The starting design was a 65-residue minibinder directed against a bacterial DUF192 domain-containing protein. It lay with its first two strands and first helix against a site made up mostly of target loops.

Target sequence: MGWEIKARMVQVVNQTRRAILASQCEVARSFFARGRGLLGRQSLPVGGGLLIEPCNSIHMLFMRFAIDAIFVDRNGTVVALYPDLPPWRIYAGHRQARYVLELPVGVIAATNTVVGDQIVVQELQE

Starting binder sequence: QDFEDGEPWVALVEDGEVLIINVNISEDDPRYEELKEYAANHDGYHVFARKDFPTIEEVRAYLAQ

On the binder's strands, V10 touched target L61, L12 and L19 met target I90, I21 reached target H59 and I90, and V23 rested on target F62. From the binder's helix, R31 and L35 contacted target F62, while E34, L35 and Y38 gathered around target W88. Binder Y45, in a loop, hydrogen-bonded to the backbone of that tryptophan.

All structures were computed, and every effect was inferred by comparing predicted interfaces rather than measured. Each mutant carried substitutions in the binder and was compared with the baseline, the best design up to that point.

The first mutant combined L35F, at the helix leucine touching target F62 and W88, with Y45L, at the tyrosine bonded to the target W88 backbone. It was predicted to destabilize the complex, and no reliable pose emerged. Leucine cannot form a side-chain hydrogen bond, and phenylalanine may have crowded the target's rings, but the two effects were not separated.

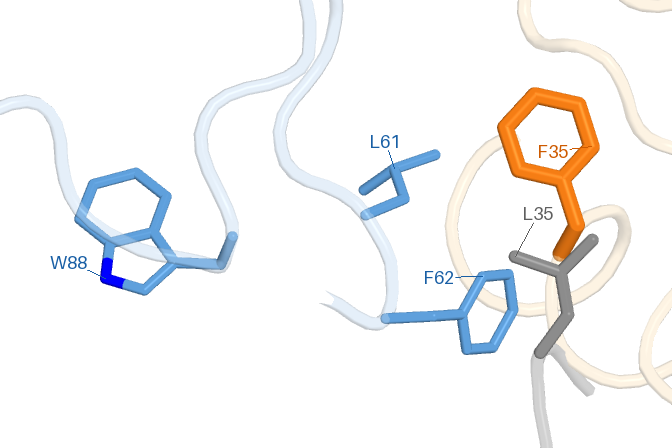
L35F near target L61, F62 and W88, with the old side chain in gray, the new one in orange and target residues in blue. Only one of the repeated predictions is pictured each time, with dashes for its possible hydrogen bonds; the text counts only contacts that most of the models share.

L19K, V23L and R31Y changed a strand 2 contact with target I90 and two contacts with target F62, one from strand 2 and one from the helix. This mutant outperformed the starting design in silico and became the baseline. Binder K19 and Y31 kept their predecessors' partners, while L23 spanned target H59, L61 and F62. Leucine's longer reach and an aromatic partner for target F62 plausibly helped, although no substitution could be credited alone.

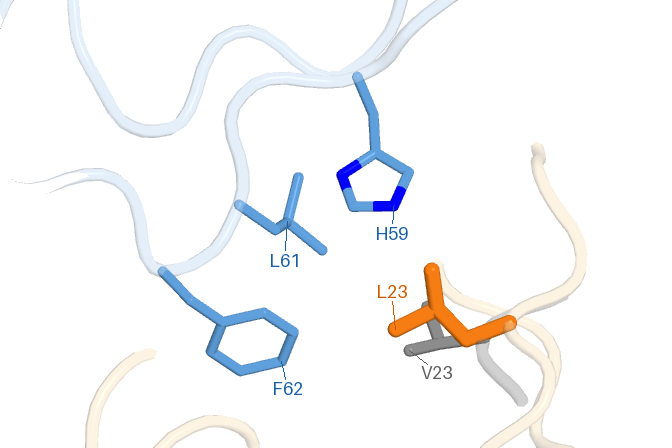
V23L with target H59, L61 and F62.

Next, A11V enlarged a strand 1 residue that grazed target I90, and Y38W enlarged the helix tyrosine lying against target W88. The pair was expected to give a much weaker binder. Its position on the target was uncertain, perhaps because one or both sites lacked room for extra bulk.

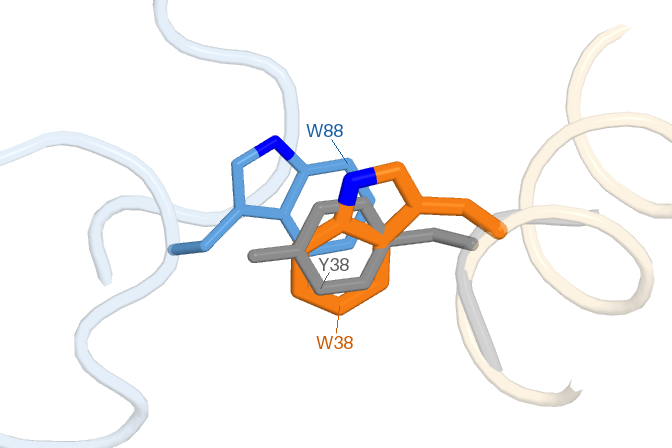
Y38W overlaid on the baseline pose beside target W88.

E34P replaced a helix glutamate that, in this baseline, leaned on target F62 and W88 and formed a salt bridge with target R64. The mutant underperformed by a wide margin in silico and could not be placed confidently. Proline offers neither the charge nor the reach of glutamate, and it tends to disrupt helices.

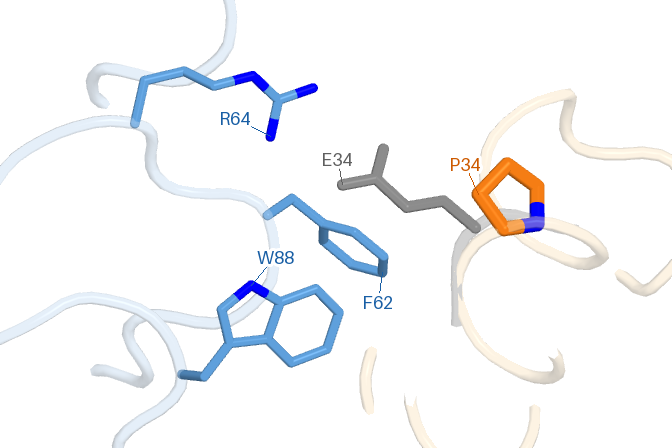
E34P overlaid on the baseline pose with target F62, R64 and W88.

D2I altered a loop residue near the binder's N-terminus that had no consistent contact with the target. A weaker binder was predicted. The isoleucine also stayed clear of the target, so the contacts did not explain the loss.

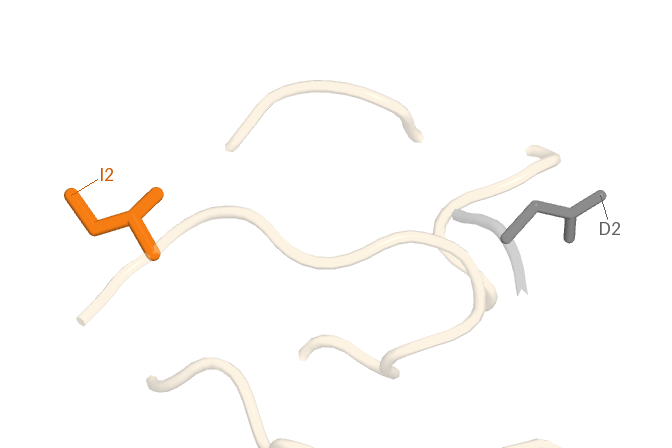
D2I with the old binder overlaid on the new pose and no target residue close enough to draw.

E34W and Y38W put tryptophans at two helix positions flanking target W88, the first of which also contacted target F62 and R64. Together they were predicted to destabilize the complex severely, leaving no dependable pose. The salt bridge was no longer possible, and two bulky indoles one turn apart may have obstructed the target's own tryptophan.

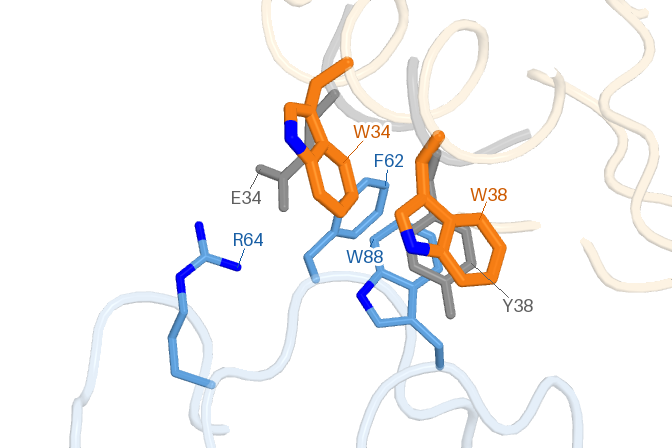
E34W and Y38W overlaid on the baseline pose with target F62, R64 and W88.

A11S, I21R and L35V changed, respectively, a marginal contact with target I90, a strand contact with target H59, L61 and I90, and a helix contact with target F62 and W88. In silico, this mutant badly underperformed the baseline, and its binding mode was unresolved. Burying arginine against a largely nonpolar patch was a likely cost, though valine is also shorter than leucine and less suited to a helix.

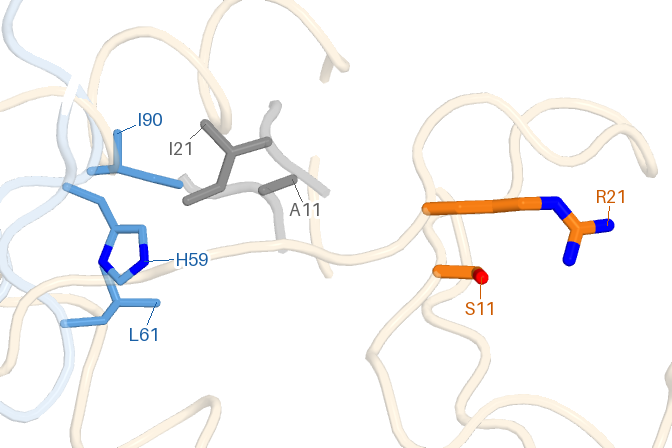
I21R and A11S overlaid on the baseline pose with target H59, L61 and I90.

Y45I exchanged only the loop tyrosine that hydrogen-bonded to the target W88 backbone. The result was expected to be a far weaker binder, with no well-defined placement. Like the leucine tried earlier, isoleucine lacks both ring and hydroxyl, suggesting that hydrophobicity alone was insufficient here.

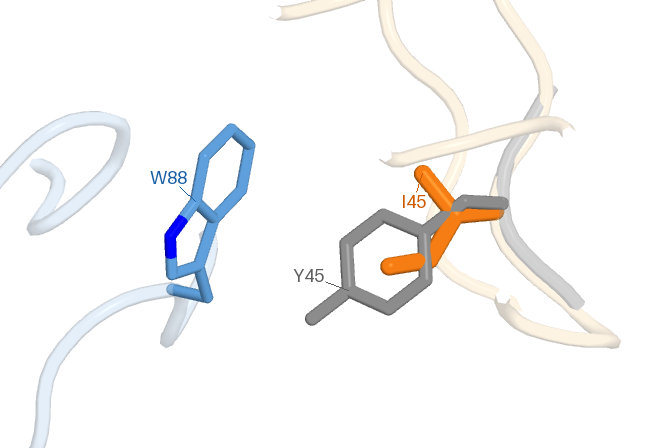
Y45I overlaid on the baseline pose beside target W88.

Y31L, E34I and Y38V made three helix positions aliphatic. Binder Y31 had touched target F62, Y38 had touched target W88, and E34 had touched both as well as target R64. Strong destabilization of the complex was predicted, and the mutant found no convincing pose. Removing two rings and a charge together probably spoiled the helix's fit to the target's aromatic residues.

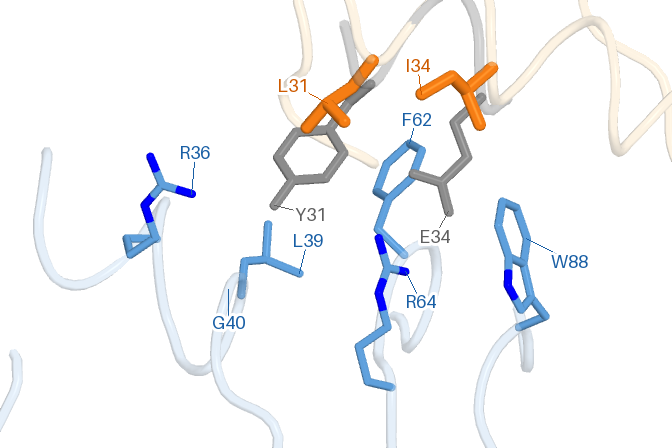
Y31L and E34I overlaid on the baseline pose with target R36, L39, G40, F62, R64 and W88.

L12Y and I21M changed two strand residues contacting target I90, the latter also meeting target H59 and L61, while Y38F removed a hydroxyl beside target W88. The combination underperformed heavily in silico and yielded no trustworthy contacts. Tyrosine may have been too large at binder position 12, but the flexible methionine or the missing hydroxyl could also have contributed.

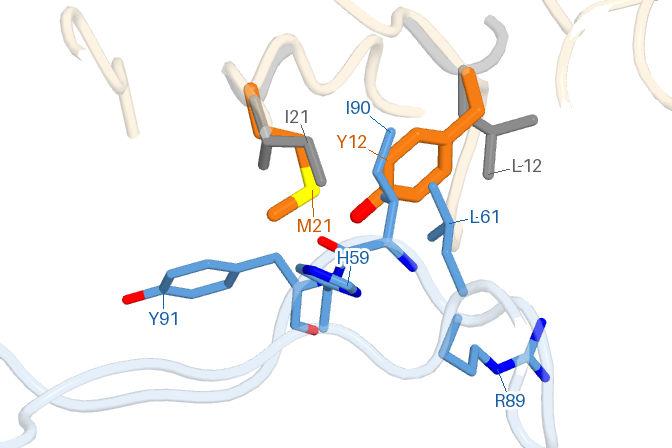
I21M and L12Y overlaid on the baseline pose with target H59, L61, R89, I90 and Y91.

Y38M, on its own, replaced the helix ring resting against target W88. It was predicted to destabilize the complex greatly, and the binder's placement became unreliable. A flexible chain apparently could not stand in for tyrosine, whose shape, hydroxyl or both may have mattered.

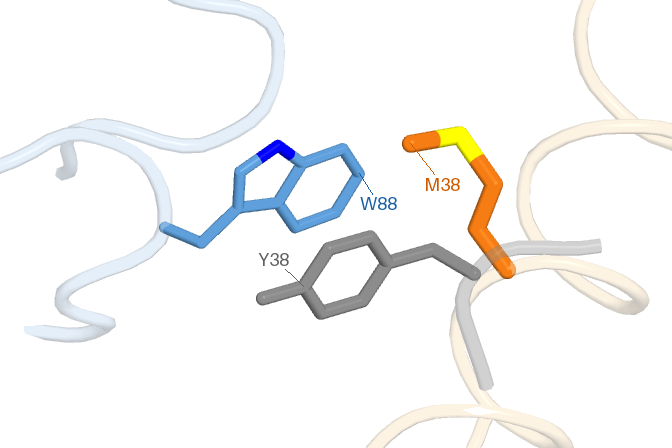
Y38M overlaid on the baseline pose beside target W88.

A11I added bulk at the fringe of target I90, and E34S shortened the helix residue contacting target F62, R64 and W88. A much weaker binder was expected, and no pose could be assigned with confidence. Serine probably fell short of the glutamate's partners, while isoleucine may have strained the space around the former alanine.

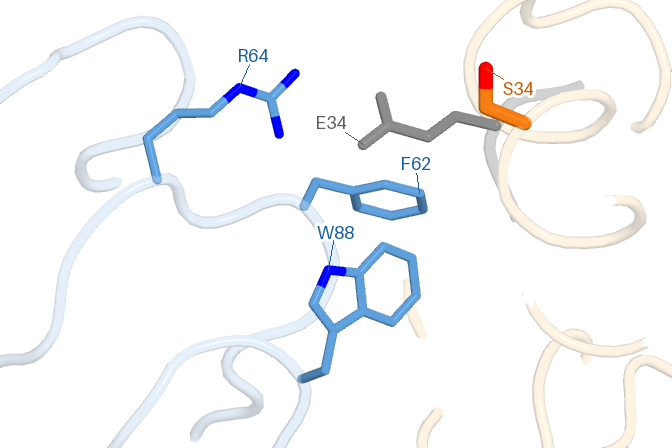
E34S overlaid on the baseline pose with target F62, R64 and W88.

L12S, I21L and I25Y were then combined. Binder L12 had contacted target I90, I21 had contacted target H59, L61 and I90, and I25, in a loop, had brushed target F62. The mutant fell far below the baseline in silico, without a settled pose. A polar serine beside target I90 or a large ring in the loop could have been responsible, but the three changes could not be disentangled.

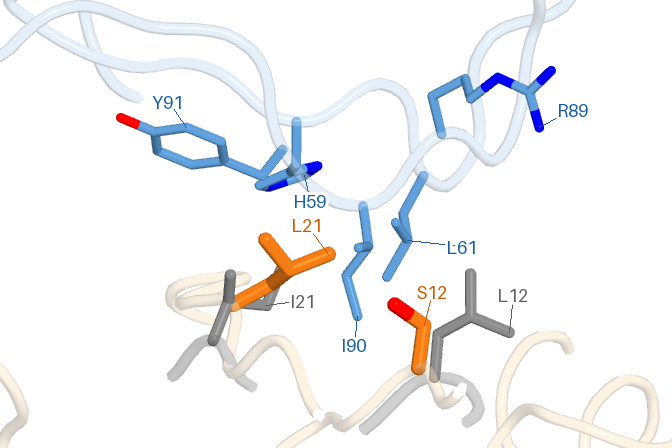
I21L and L12S overlaid on the baseline pose with target H59, L61, R89, I90 and Y91.

V10A trimmed a strand contact with target L61 and I90, E34H replaced the partner of target F62, R64 and W88, and Y45W replaced the tyrosine bonded to the target W88 backbone. These substitutions were predicted to be highly destabilizing to the complex, whose arrangement remained uncertain. Nonpolar contact, the salt bridge and the hydrogen-bond geometry may all have suffered.

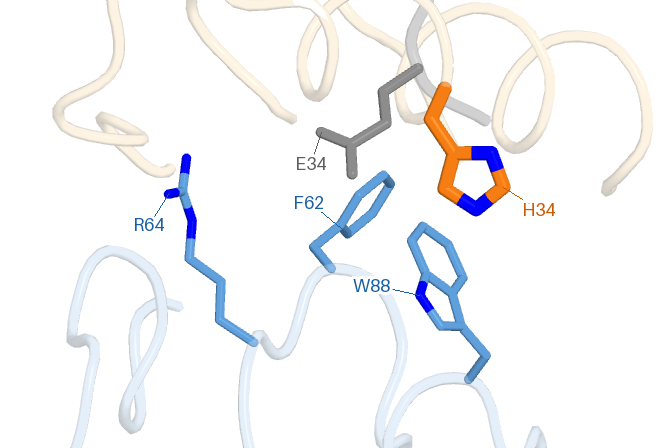
E34H with target F62, R64 and W88.

P8F changed a strand 1 proline that made no persistent contact with the target. This mutant was expected to be a stronger binder and became the baseline. The phenylalanine formed no steady contact either, leaving the gain unexplained by the interface. Replacing proline might have made the strand more regular.

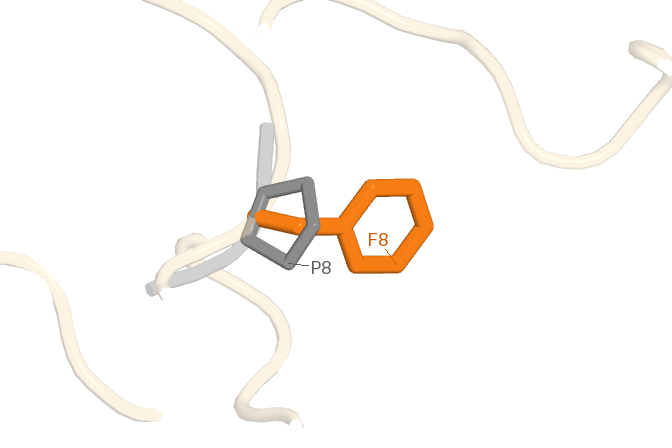
P8F, with no target residue close enough to draw.

L12A shortened a strand 1 contact with target I90, and I21L reshaped the strand 2 residue touching target H59, L61 and I90. The pair was predicted to stabilize the complex substantially and was carried forward. Binder A12 only skimmed target I90, L21 kept target H59 and L61, and L35 lost target W88. Meanwhile, binder E14 gained packing and a salt bridge with target R89, plus a hydrogen bond to the target I90 backbone.

Reduced bulk around target I90 may have let strand 1 approach closely enough for these polar contacts. I21L had also appeared in the mutant with L12S and I25Y, before P8F was present, so its value probably depended on the accompanying residues.

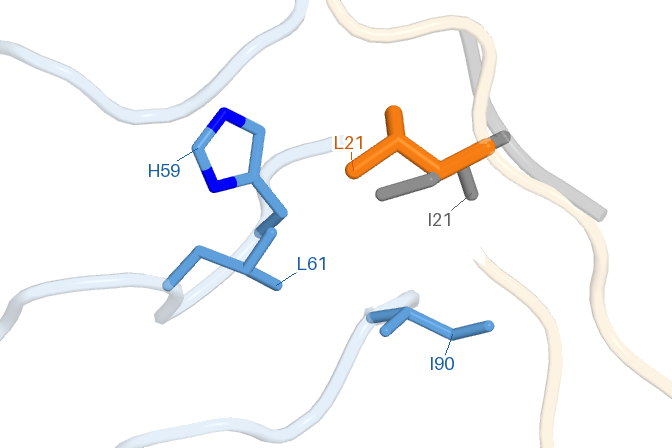
I21L with target H59, L61 and I90.

L23M and E34R changed a strand leucine now contacting target L61 and F62 and a helix glutamate contacting target F62 and W88. The mutant markedly underperformed in silico and lacked a credible pose. Methionine may have fitted less snugly, and the reversed charge could have been repelled by target R64, although this baseline no longer showed that salt bridge.

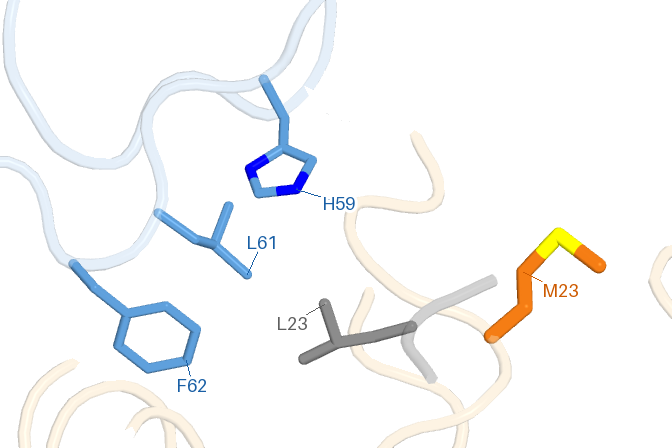
L23M overlaid on the baseline pose with target H59, L61 and F62.

A12R and Y38K introduced positive charges at a light contact with target I90 and at the ring against target W88. The prediction was a considerably weaker binder of uncertain orientation. Arginine restored bulk and may have been repelled by target R89, while lysine, like methionine, lacked tyrosine's ring and hydroxyl.

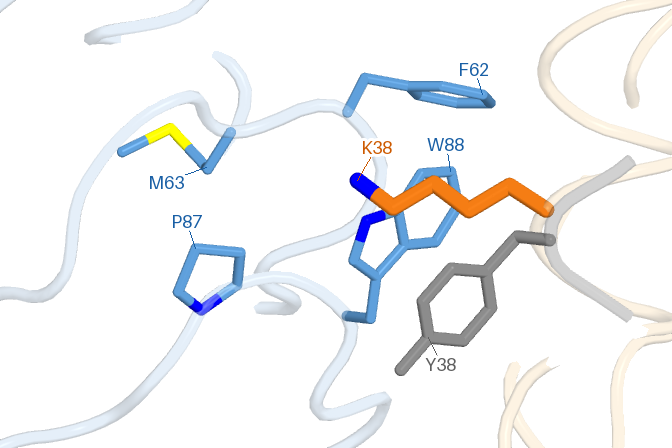
Y38K overlaid on the baseline pose with target F62, M63, P87 and W88.

The best design overall was the baseline established by L12A and I21L, which also retained L19K, V23L, R31Y and P8F. It far outperformed the starting design in silico, and its interface was predicted with confidence.

Final binder sequence: QDFEDGEFWVAAVEDGEVKILNLNISEDDPYYEELKEYAANHDGYHVFARKDFPTIEEVRAYLAQ

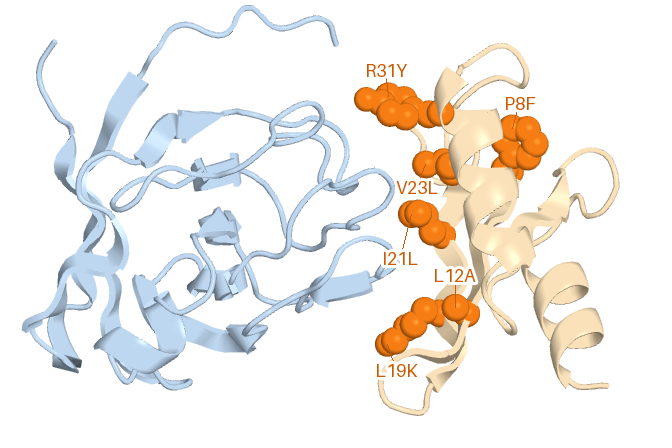
The final complex, with the target in pale blue, the binder in pale orange and side chains that differ from the start as orange spheres.

For this target, the predictions favored nonpolar contact with target H59, L61, F62 and I90, supplied by binder V10, L21 and L23 on the strands and Y31 and L35 on the helix. Around target W88, they favored tyrosines at binder positions 38 and 45, the latter hydrogen-bonding to the target backbone, and glutamate at 34. Every mutant altering one of these three positions underperformed, and each position was tested alone, although at 34 only with proline.

Along target R89 to Y91, the favored arrangement paired a small alanine at binder position 12 with polar partners. Binder E14 and D15 formed salt bridges with target R89, E14 hydrogen-bonded to the backbones of target I90 and Y91, and K19 lay against those two residues. The predictions argued against proline in the helix and aliphatic replacements for the two tyrosines at target W88. Less certainly, because these changes came in combinations, they also disfavored tryptophan on the helix, larger side chains at binder positions 11 and 12, and positive charge at binder positions 12, 21, 34 and 38.